Changing a 70-residue minibinder for a CHY-type domain, one candidate at a time

The target was a CHY-type domain-containing protein from Debaryomycetaceae.

Target sequence: MSDSPKIISTQQVISPDLTLKGQLVDKHSRCIHYHTTIDIIALKYKCCQTYYPCFQCHQELTNHKVEKYNLTDLESIKVVLCGECYNELLFDEYKNNQMKCVYCHHEFNPGCSLHYDLYFDI

Starting binder sequence, the first reference: GSRENRERLYALMEKFLKKYPEYKKKFIKFFKKKGINATTARELGENFLKYPQDIPMELFSKFEKFLMKQ

This is the structural model for those sequences.
């Protein structure tokens, strides 16, 4: 019974050059704010070049202004982390695969796409 | 494109404010305090996107959670 998930850490080092930060409740990018089975992505913020599971995690753990990757950046910089397989995705790979990871096929929460203007300057 | 996503968000703000009408006054009051006269769902949605870091966390999170369940 997990009616009250607990934060297990605020940081997960996935590899030497890949770190996930947030109010993490598991090792699959679920946070205290969003932790259903399909809440498994993290988004990269340009201001700190760091992945967070959601906007609220970023706001709670930082004190700087949000700076967003633009359309030119998104052509070549990976900005979505799949919390199931730990592969990084380009925005187009994330957006254009029916809300499933192109690598492991795990389902993503489609609700995140409704406000991705909060994450990217597009 | 992003304009289409913004139009969807504005429509969802309208749906949200019908479900949680007390939040309309809270958003209007917050933006008025910031010097912004936003009163319609569209205007509130536009300013939600423009000033997300300024919005009190309880207002921001209520609408964001609504979006994440759609």
């Amino acid at each position: 019974m997990s009616d009250s998930p607990k934060i297990i850490s605020t940081q997960q080092v996935i590899s030497p050059d890949l770190t996930l930060k947030g109010q993490l409740v598991d090792k699959h990018s679920r946070c205290i704010h969003y932790h259903t089975t399909i809440d498994i992505i993290a988004l990269k913020y340009k201001c700190c070049q760091t992945y967070y599971p959601c906007f609220q995690c970023h706001q709670e753990l930082t004190n700087h202004k949000v700076e967003k990757y633009n359309l030119t950046d998104l052509e070549s910089i990976k900005v979505v982390l799949c919390g199931e397989c730990y592969n990084e995705l380009l925005f187009d790979e994330y957006k254009n695969n029916q809300m499933k990871c192109v690598y492991c096929h795990h389902e993503f929460n489609p609700g995140c796409s409704l406000h991705y203007d909060l994450y990217f300057d597009i | 494109g992003s304009r289409e996503n913004r139009e969807r968000l504005y429509a969802l703000m309208e749906k949200f404010l019908k479900k949680y009408p007390e939040y309309k006054k809270k958003f209007i009051k917050f933006f008025k305090k910031k010097g912004i006269n936003a009163t319609t769902a569209r205007e509130l949605g536009e300013n939600f996107l423009k000033y997300p870091q300024d919005i009190p966390m309880e207002l921001f999170s209520k609408f964001e959670k609504f979006l994440m369940k759609q």

The structures, and the direction in which each change moved binding, were computed and have not been checked by measurement.

The first candidate was Glu64 to Gln, in the binder's fourth helix. Glu64 hydrogen-bonded to the target's Tyr34, His115 and Tyr119, and lay against Tyr34 and His115. For this variant, predicted affinity was at parity, so the reference stayed as it was. Gln64 kept every one of those contacts, although the binder's Ser2 lost a hydrogen bond to the backbone of target Ile122. A likely reason is that an amide can hydrogen-bond much as an acid does, so the negative charge mattered little here.

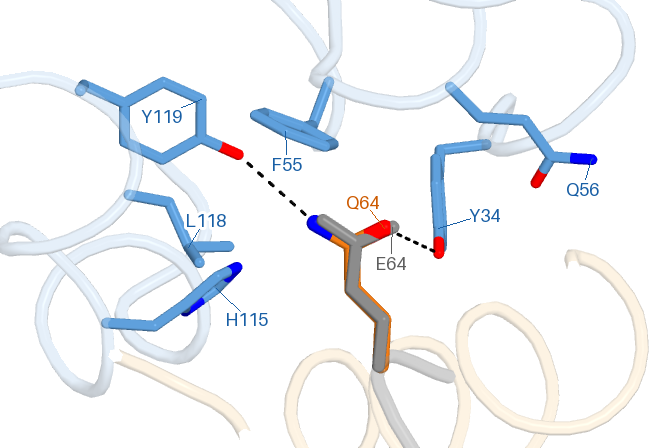
Glu64 to Gln, with the old side chain in gray, the new one in orange and target residues Tyr34, Phe55, Gln56, His115, Leu118 and Tyr119 in blue. These views use one predicted model apiece and draw its polar contacts as dashes; the text goes by what most predictions agree on, which may be fewer bonds.

Next came Lys65 to Arg, one position along the same helix. Lys65 hydrogen-bonded to the backbone of the target's His33 and rested on Tyr34. The change seemed to help, by a plain margin in the prediction, and Arg65 was carried into the reference. Yet the modelled Arg65 only grazed His33 and Tyr34, so the contacts don't account for the gain. What can be said is that the positive charge was kept.

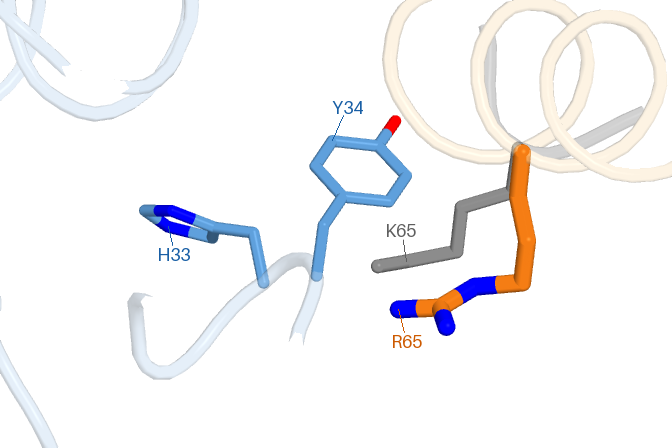
Lys65 to Arg, near target residues His33 and Tyr34.

The third candidate was Arg8 to Met, in helix 1. Arg8 made only a glancing contact with the target's Leu114. Introduced into this binder, Met8 was a neutral change for predicted binding, and the reference kept Arg8. Met8 settled more firmly against Leu114, as one greasy side chain on another might. Elsewhere, Ser2 lost its hydrogen bond to the backbone of Ile122, and the binder's Asn5 came away from target Tyr116, which may have offset the benefit.

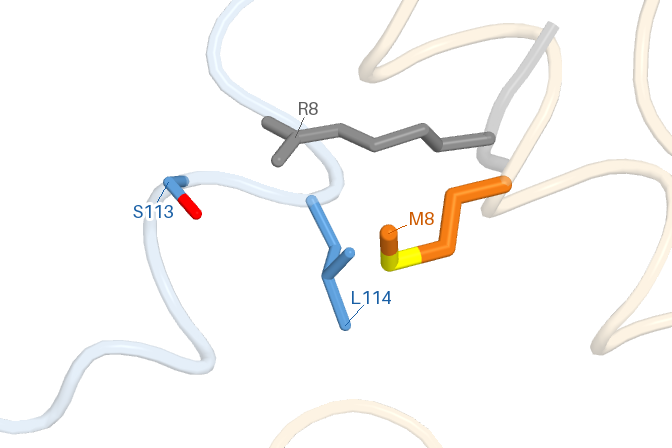
Arg8 to Met, near target residues Ser113 and Leu114.

Position 65 was then revisited with Arg65 to Ile. The arginine was lightly touching His33 and Tyr34 of the target. What happened to predicted binding was that it went down, by a large margin, and the change was dropped. The model could no longer place the binder with confidence, so there were no new contacts to read. Ile is greasy and uncharged, and probably could not stand in for a charged side chain at this spot.

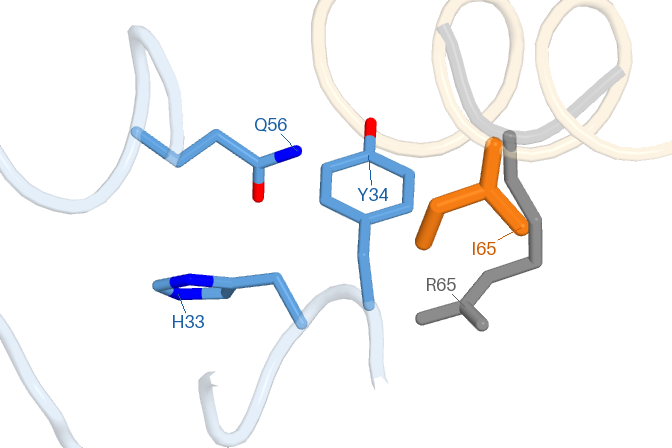
Arg65 to Ile, near target residues His33, Tyr34 and Gln56.

Phe60 to Val followed, also in helix 4. Phe60 lay against the target's Phe55, Gln56 and Leu118. An annotation for this binder would read that Val60 made it bind the target much worse, as predicted; the reference kept Phe60. Again the modelled placement was too uncertain to give contacts. Val is greasy too, but much smaller and not aromatic, so it probably left much of that surface uncovered.

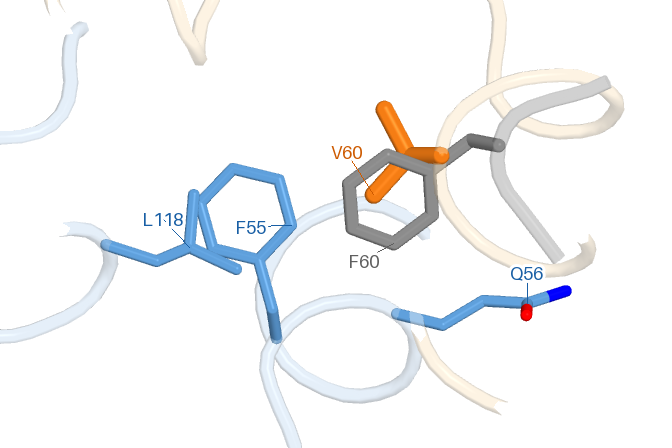
Phe60 to Val, near target residues Phe55, Gln56 and Leu118.

Arg65 to Glu returned to position 65, this time reversing the charge. The starting point was the same light touch on His33 and Tyr34. With Glu65 in place, the binder was predicted to hold the target more loosely, a plain loss, and Arg65 stayed. Glu65 grazed only Tyr34. The likely reading is that a positive charge suits this position better than a negative one, though the loss was smaller than with Ile.

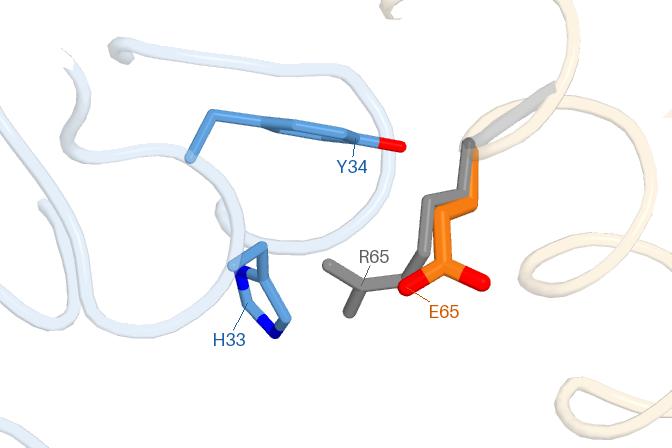
Arg65 to Glu, near target residues His33 and Tyr34.

The next candidate, Phe48 to Tyr, sat in helix 3, where Phe48 rested on the target's Leu118. For this variant, predicted affinity showed a large loss, and the change was not kept. Tyr48 merely brushed Leu118. The effects spread, too: Asn5 left Tyr116, Phe60 left Gln56, and Glu64 lost its hydrogen bond to Tyr34. Tyr differs from Phe only by a hydroxyl, so a polar group was probably unwelcome beside a greasy leucine.

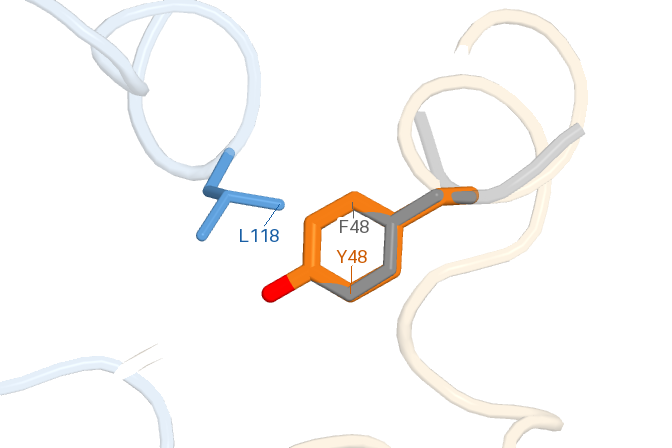
Phe48 to Tyr, near target residue Leu118.

Gln70 to Glu altered the binder's final residue, in the loop after helix 4, where Gln70 lay against the target's Leu114. The change seemed to hurt, with a plain predicted loss, so Gln70 remained. Glu70 had no lasting contact with the target, and Asn5 again lost Tyr116. A charged side chain has less to gain from sitting on a leucine than a neutral one, which may be why it pulled away.

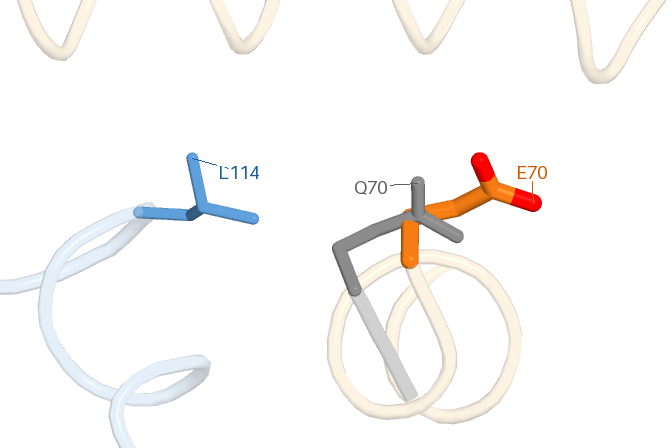
Gln70 to Glu, near target residue Leu114.

Met68 to Gln tested a busy position in helix 4. Met68 touched the target's Tyr34, Asn109, Gly111, Cys112 and His115, and its backbone hydrogen-bonded to Asn109. Introduced into this binder, Gln68 was a severe setback for predicted binding, and Met68 was retained. No trustworthy placement came out of the model. Gln is about as long as Met but polar, so the likely cost was the loss of a greasy side chain from a crowded site.

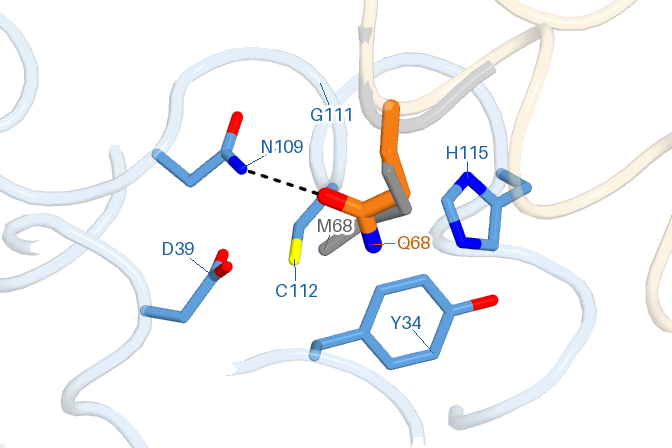
Met68 to Gln, near target residues Tyr34, Asp39, Asn109, Gly111, Cys112 and His115.

Leu49 to Ile, in helix 3, swapped one greasy side chain for another of equal size. Leu49 rested on the target's Asp117 and Leu118. What happened to predicted binding was that it went down, plainly rather than drastically, and Leu49 stayed. Ile49 kept Asp117 but lost Leu118, and the binder's Gln53 lost a hydrogen bond to Gln59. The branched shape of Ile probably fitted less well against Leu118.

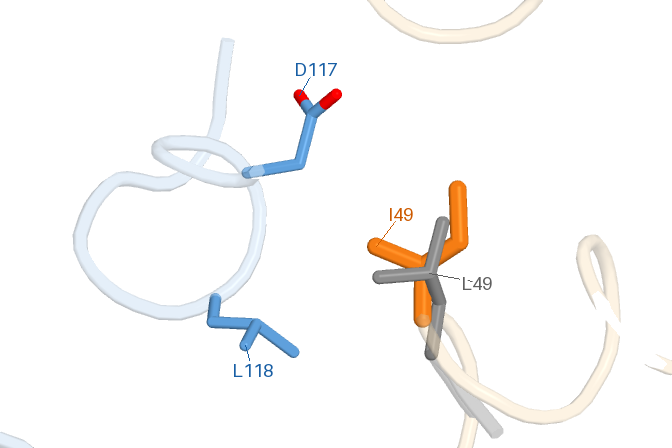
Leu49 to Ile, near target residues Asp117 and Leu118.

One candidate then combined three changes in helix 4: Phe60 to Ile, Arg65 to Met and Met68 to Leu. The old residues were the ones already met, with Phe60 on Phe55, Gln56 and Leu118, Arg65 grazing His33 and Tyr34, and Met68 among Tyr34, Asn109, Gly111, Cys112 and His115. Annotated as before, the trio made the binder bind the target much worse in the prediction, and none of it was kept. With no confident placement, the contacts could not assign blame. Val60 and Ile65 had each failed alone, but Leu68 was never tried by itself.

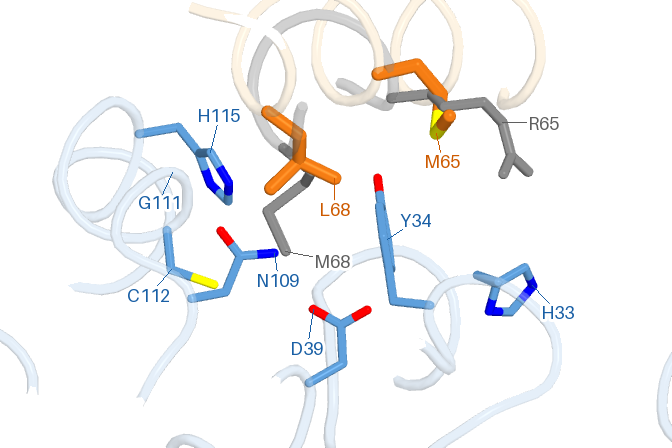
Met68 to Leu and Arg65 to Met, near target residues His33, Tyr34, Asp39, Asn109, Gly111, Cys112 and His115.

Pro52 to Ala moved to helix 3, where Pro52 lay against the target's Phe55 and Leu118. Once Ala52 was adopted, the binder was predicted to hold the target more tightly, a plain gain, and Ala52 joined Arg65 in the reference. The contacts don't explain this. Ala52 kept only Phe55, while Ser2 lost its hydrogen bond to Ile122, Asn5 lost Tyr116 and Leu49 lost Leu118.

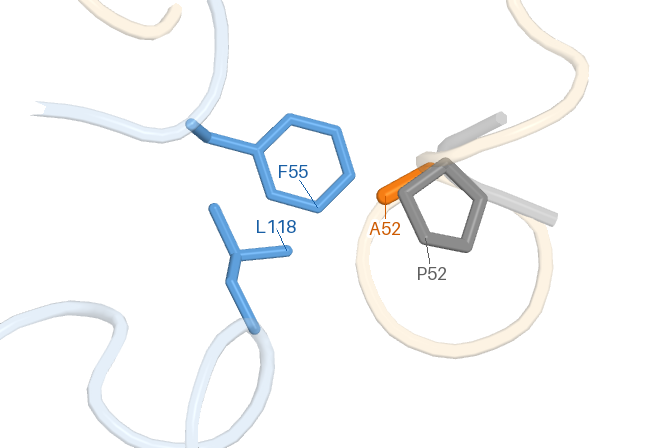
Pro52 to Ala, near target residues Phe55 and Leu118.

Another three-part candidate followed: Ser2 to Asn and Arg8 to Met in helix 1, with Leu67 to Ile in helix 4. Ser2 rested on the target's Ile122, Arg8 on Leu114, and Leu67 on Leu114 and His115. For this variant, predicted affinity showed a plain gain, and all three changes entered the reference. Asn2 kept Ile122 and added a hydrogen bond to Asp117, Met8 stayed on Leu114, and Ile67 kept Leu114 but released His115. The new hydrogen bond may have helped, but the credit cannot be divided. Met8 alone had been neutral in an earlier reference, and the other two were never tested separately.

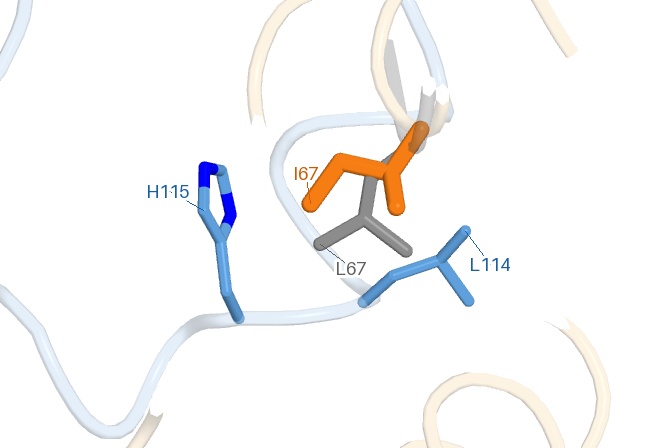
Leu67 to Ile, near target residues Leu114 and His115.

Ile67 to Gln then put a polar side chain where Ile67 lay on Leu114. The change seemed to hurt, and the predicted loss was large, so Ile67 stayed. On paper Gln67 gained: it touched Leu114 and His115, and hydrogen-bonded to His115 and to the backbone of Gly111. However, Glu64 lost its own hydrogen bond to His115, and Arg65's backbone lost one to Tyr34. A polar side chain probably pays a price on a greasy leucine that new hydrogen bonds need not repay.

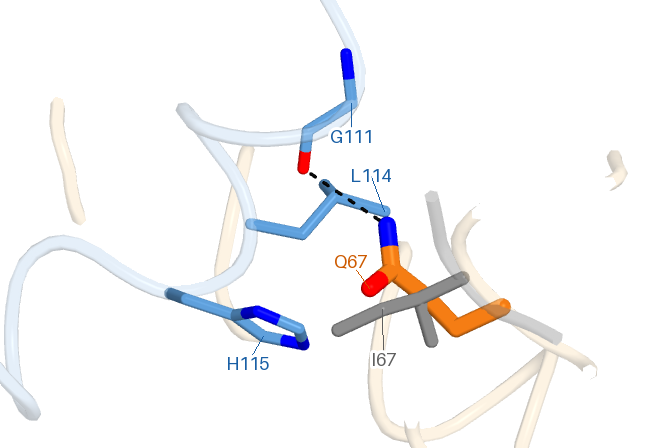
Ile67 to Gln, near target residues Gly111, Leu114 and His115.

Asn37 to Lys lay in a binder loop, where Asn37 had no lasting contact with the target. Introduced into this binder, Lys37 was a neutral change for predicted binding, and Asn37 was kept. Lys37 found no partner either, so the added charge probably sat too far away to matter.

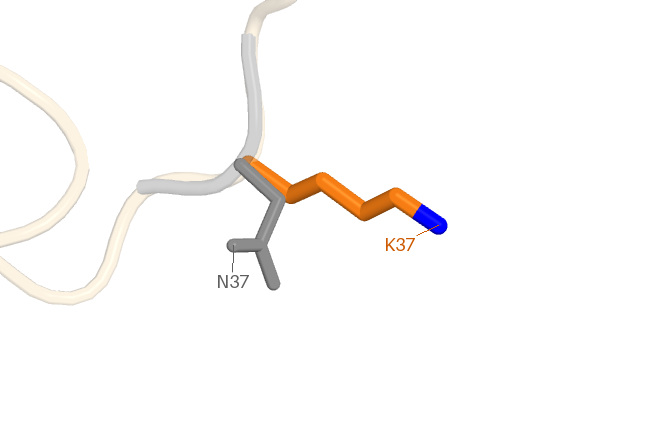
Asn37 to Lys, with no target residue close enough to be drawn.

Glu4 to Lys, in helix 1, reversed a charge that likewise had no steady contact with the target. What happened to predicted binding was that it stayed put, and so did the reference. Lys4 also made no steady contact, which fits the small effect.

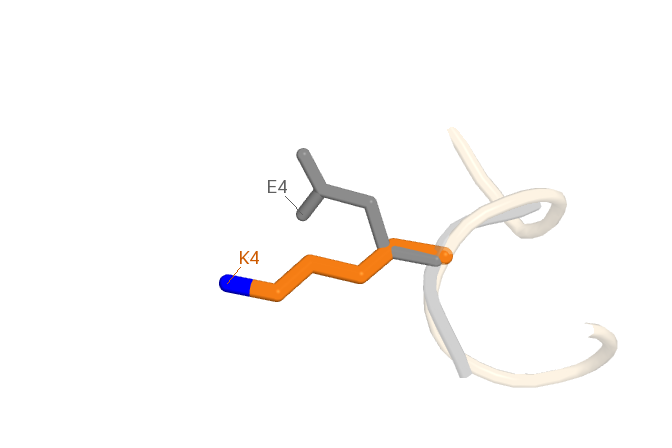
Glu4 to Lys, with no target residue close enough to be drawn.

Ser61 to Glu, in helix 4, began from a small side chain just touching the target's Gln56. As annotated, Glu61 made the binder bind the target worse, a plain predicted loss, and Ser61 remained. Glu61 grazed His33 and Gln56, but Glu64 lost hydrogen bonds to Tyr34 and Gln56, and Arg65's backbone lost its bond to Tyr34. A larger, negatively charged side chain probably disturbed its neighbors.

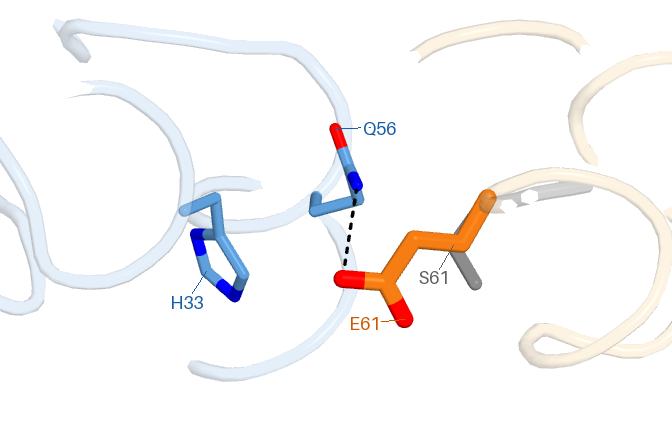
Ser61 to Glu, near target residues His33 and Gln56.

Leu9 to Ile, in helix 1, concerned a side chain resting on the target's Leu114. With Ile9 in place, the binder was predicted to hold the target more loosely, again by a plain margin, and Leu9 was kept. Ile9 still met Leu114, and Asn5 even gained contact there, so the contacts leave the loss unexplained.

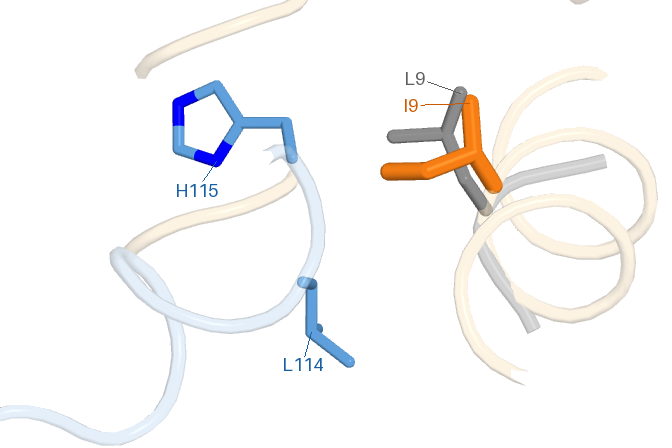
Leu9 to Ile, near target residues Leu114 and His115.

Leu12 to Met was one turn further along helix 1, where Leu12 just reached Leu114. For this variant, predicted affinity was at parity, and Leu12 stayed. Met12 reached Leu114 just as lightly, and one greasy side chain replacing another at the edge probably changed little.

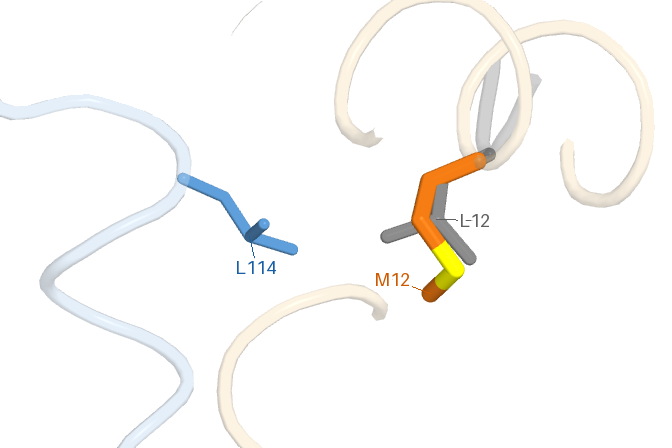
Leu12 to Met, near target residue Leu114.

That was the last candidate. The best design overall was therefore the reference carrying Asn2, Met8, Ala52, Arg65 and Ile67, predicted to bind far better than the starting design.

Final binder sequence: GNRENREMLYALMEKFLKKYPEYKKKFIKFFKKKGINATTARELGENFLKYAQDIPMELFSKFERFIMKQ

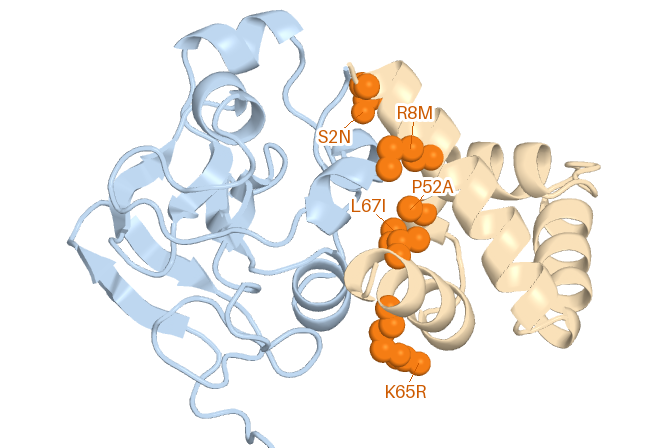
The whole final complex, with the target in pale blue, the binder in pale orange and the side chains that differ from the start as orange spheres.

What does this target want from a binder? The predictions favor a greasy core. Phe60 should stay large and aromatic over Phe55, Gln56 and Leu118, and Met68 should stay greasy among Tyr34, Asn109, Gly111 and Cys112; Leu68 remains unresolved. Phe48 should not gain a hydroxyl. Leu is favored over Ile at positions 9 and 49, but this is no general rule, since Ile67 arrived in a group that improved. At 67 the clear warning is against Gln.

Around that core, position 65 favors a positive charge, with Arg ahead of Lys, Glu worse and Ile worse still. Position 64 needs hydrogen bonding more than charge, as Glu and Gln came out level. Ala is favored over Pro at 52, for reasons the contacts don't show. Asn2 is promising for its hydrogen bond to Asp117, but its share of the gain is unknown. New negative charges at 61 and 70 are best avoided, while charge changes at 4 and 37, away from the target, mattered little. Arg6, with its salt bridge to Asp117, and Gln53, with hydrogen bonds to the backbone of His64 and Val66, also appear to carry the interface, but neither was varied, so their importance is inferred from contacts alone.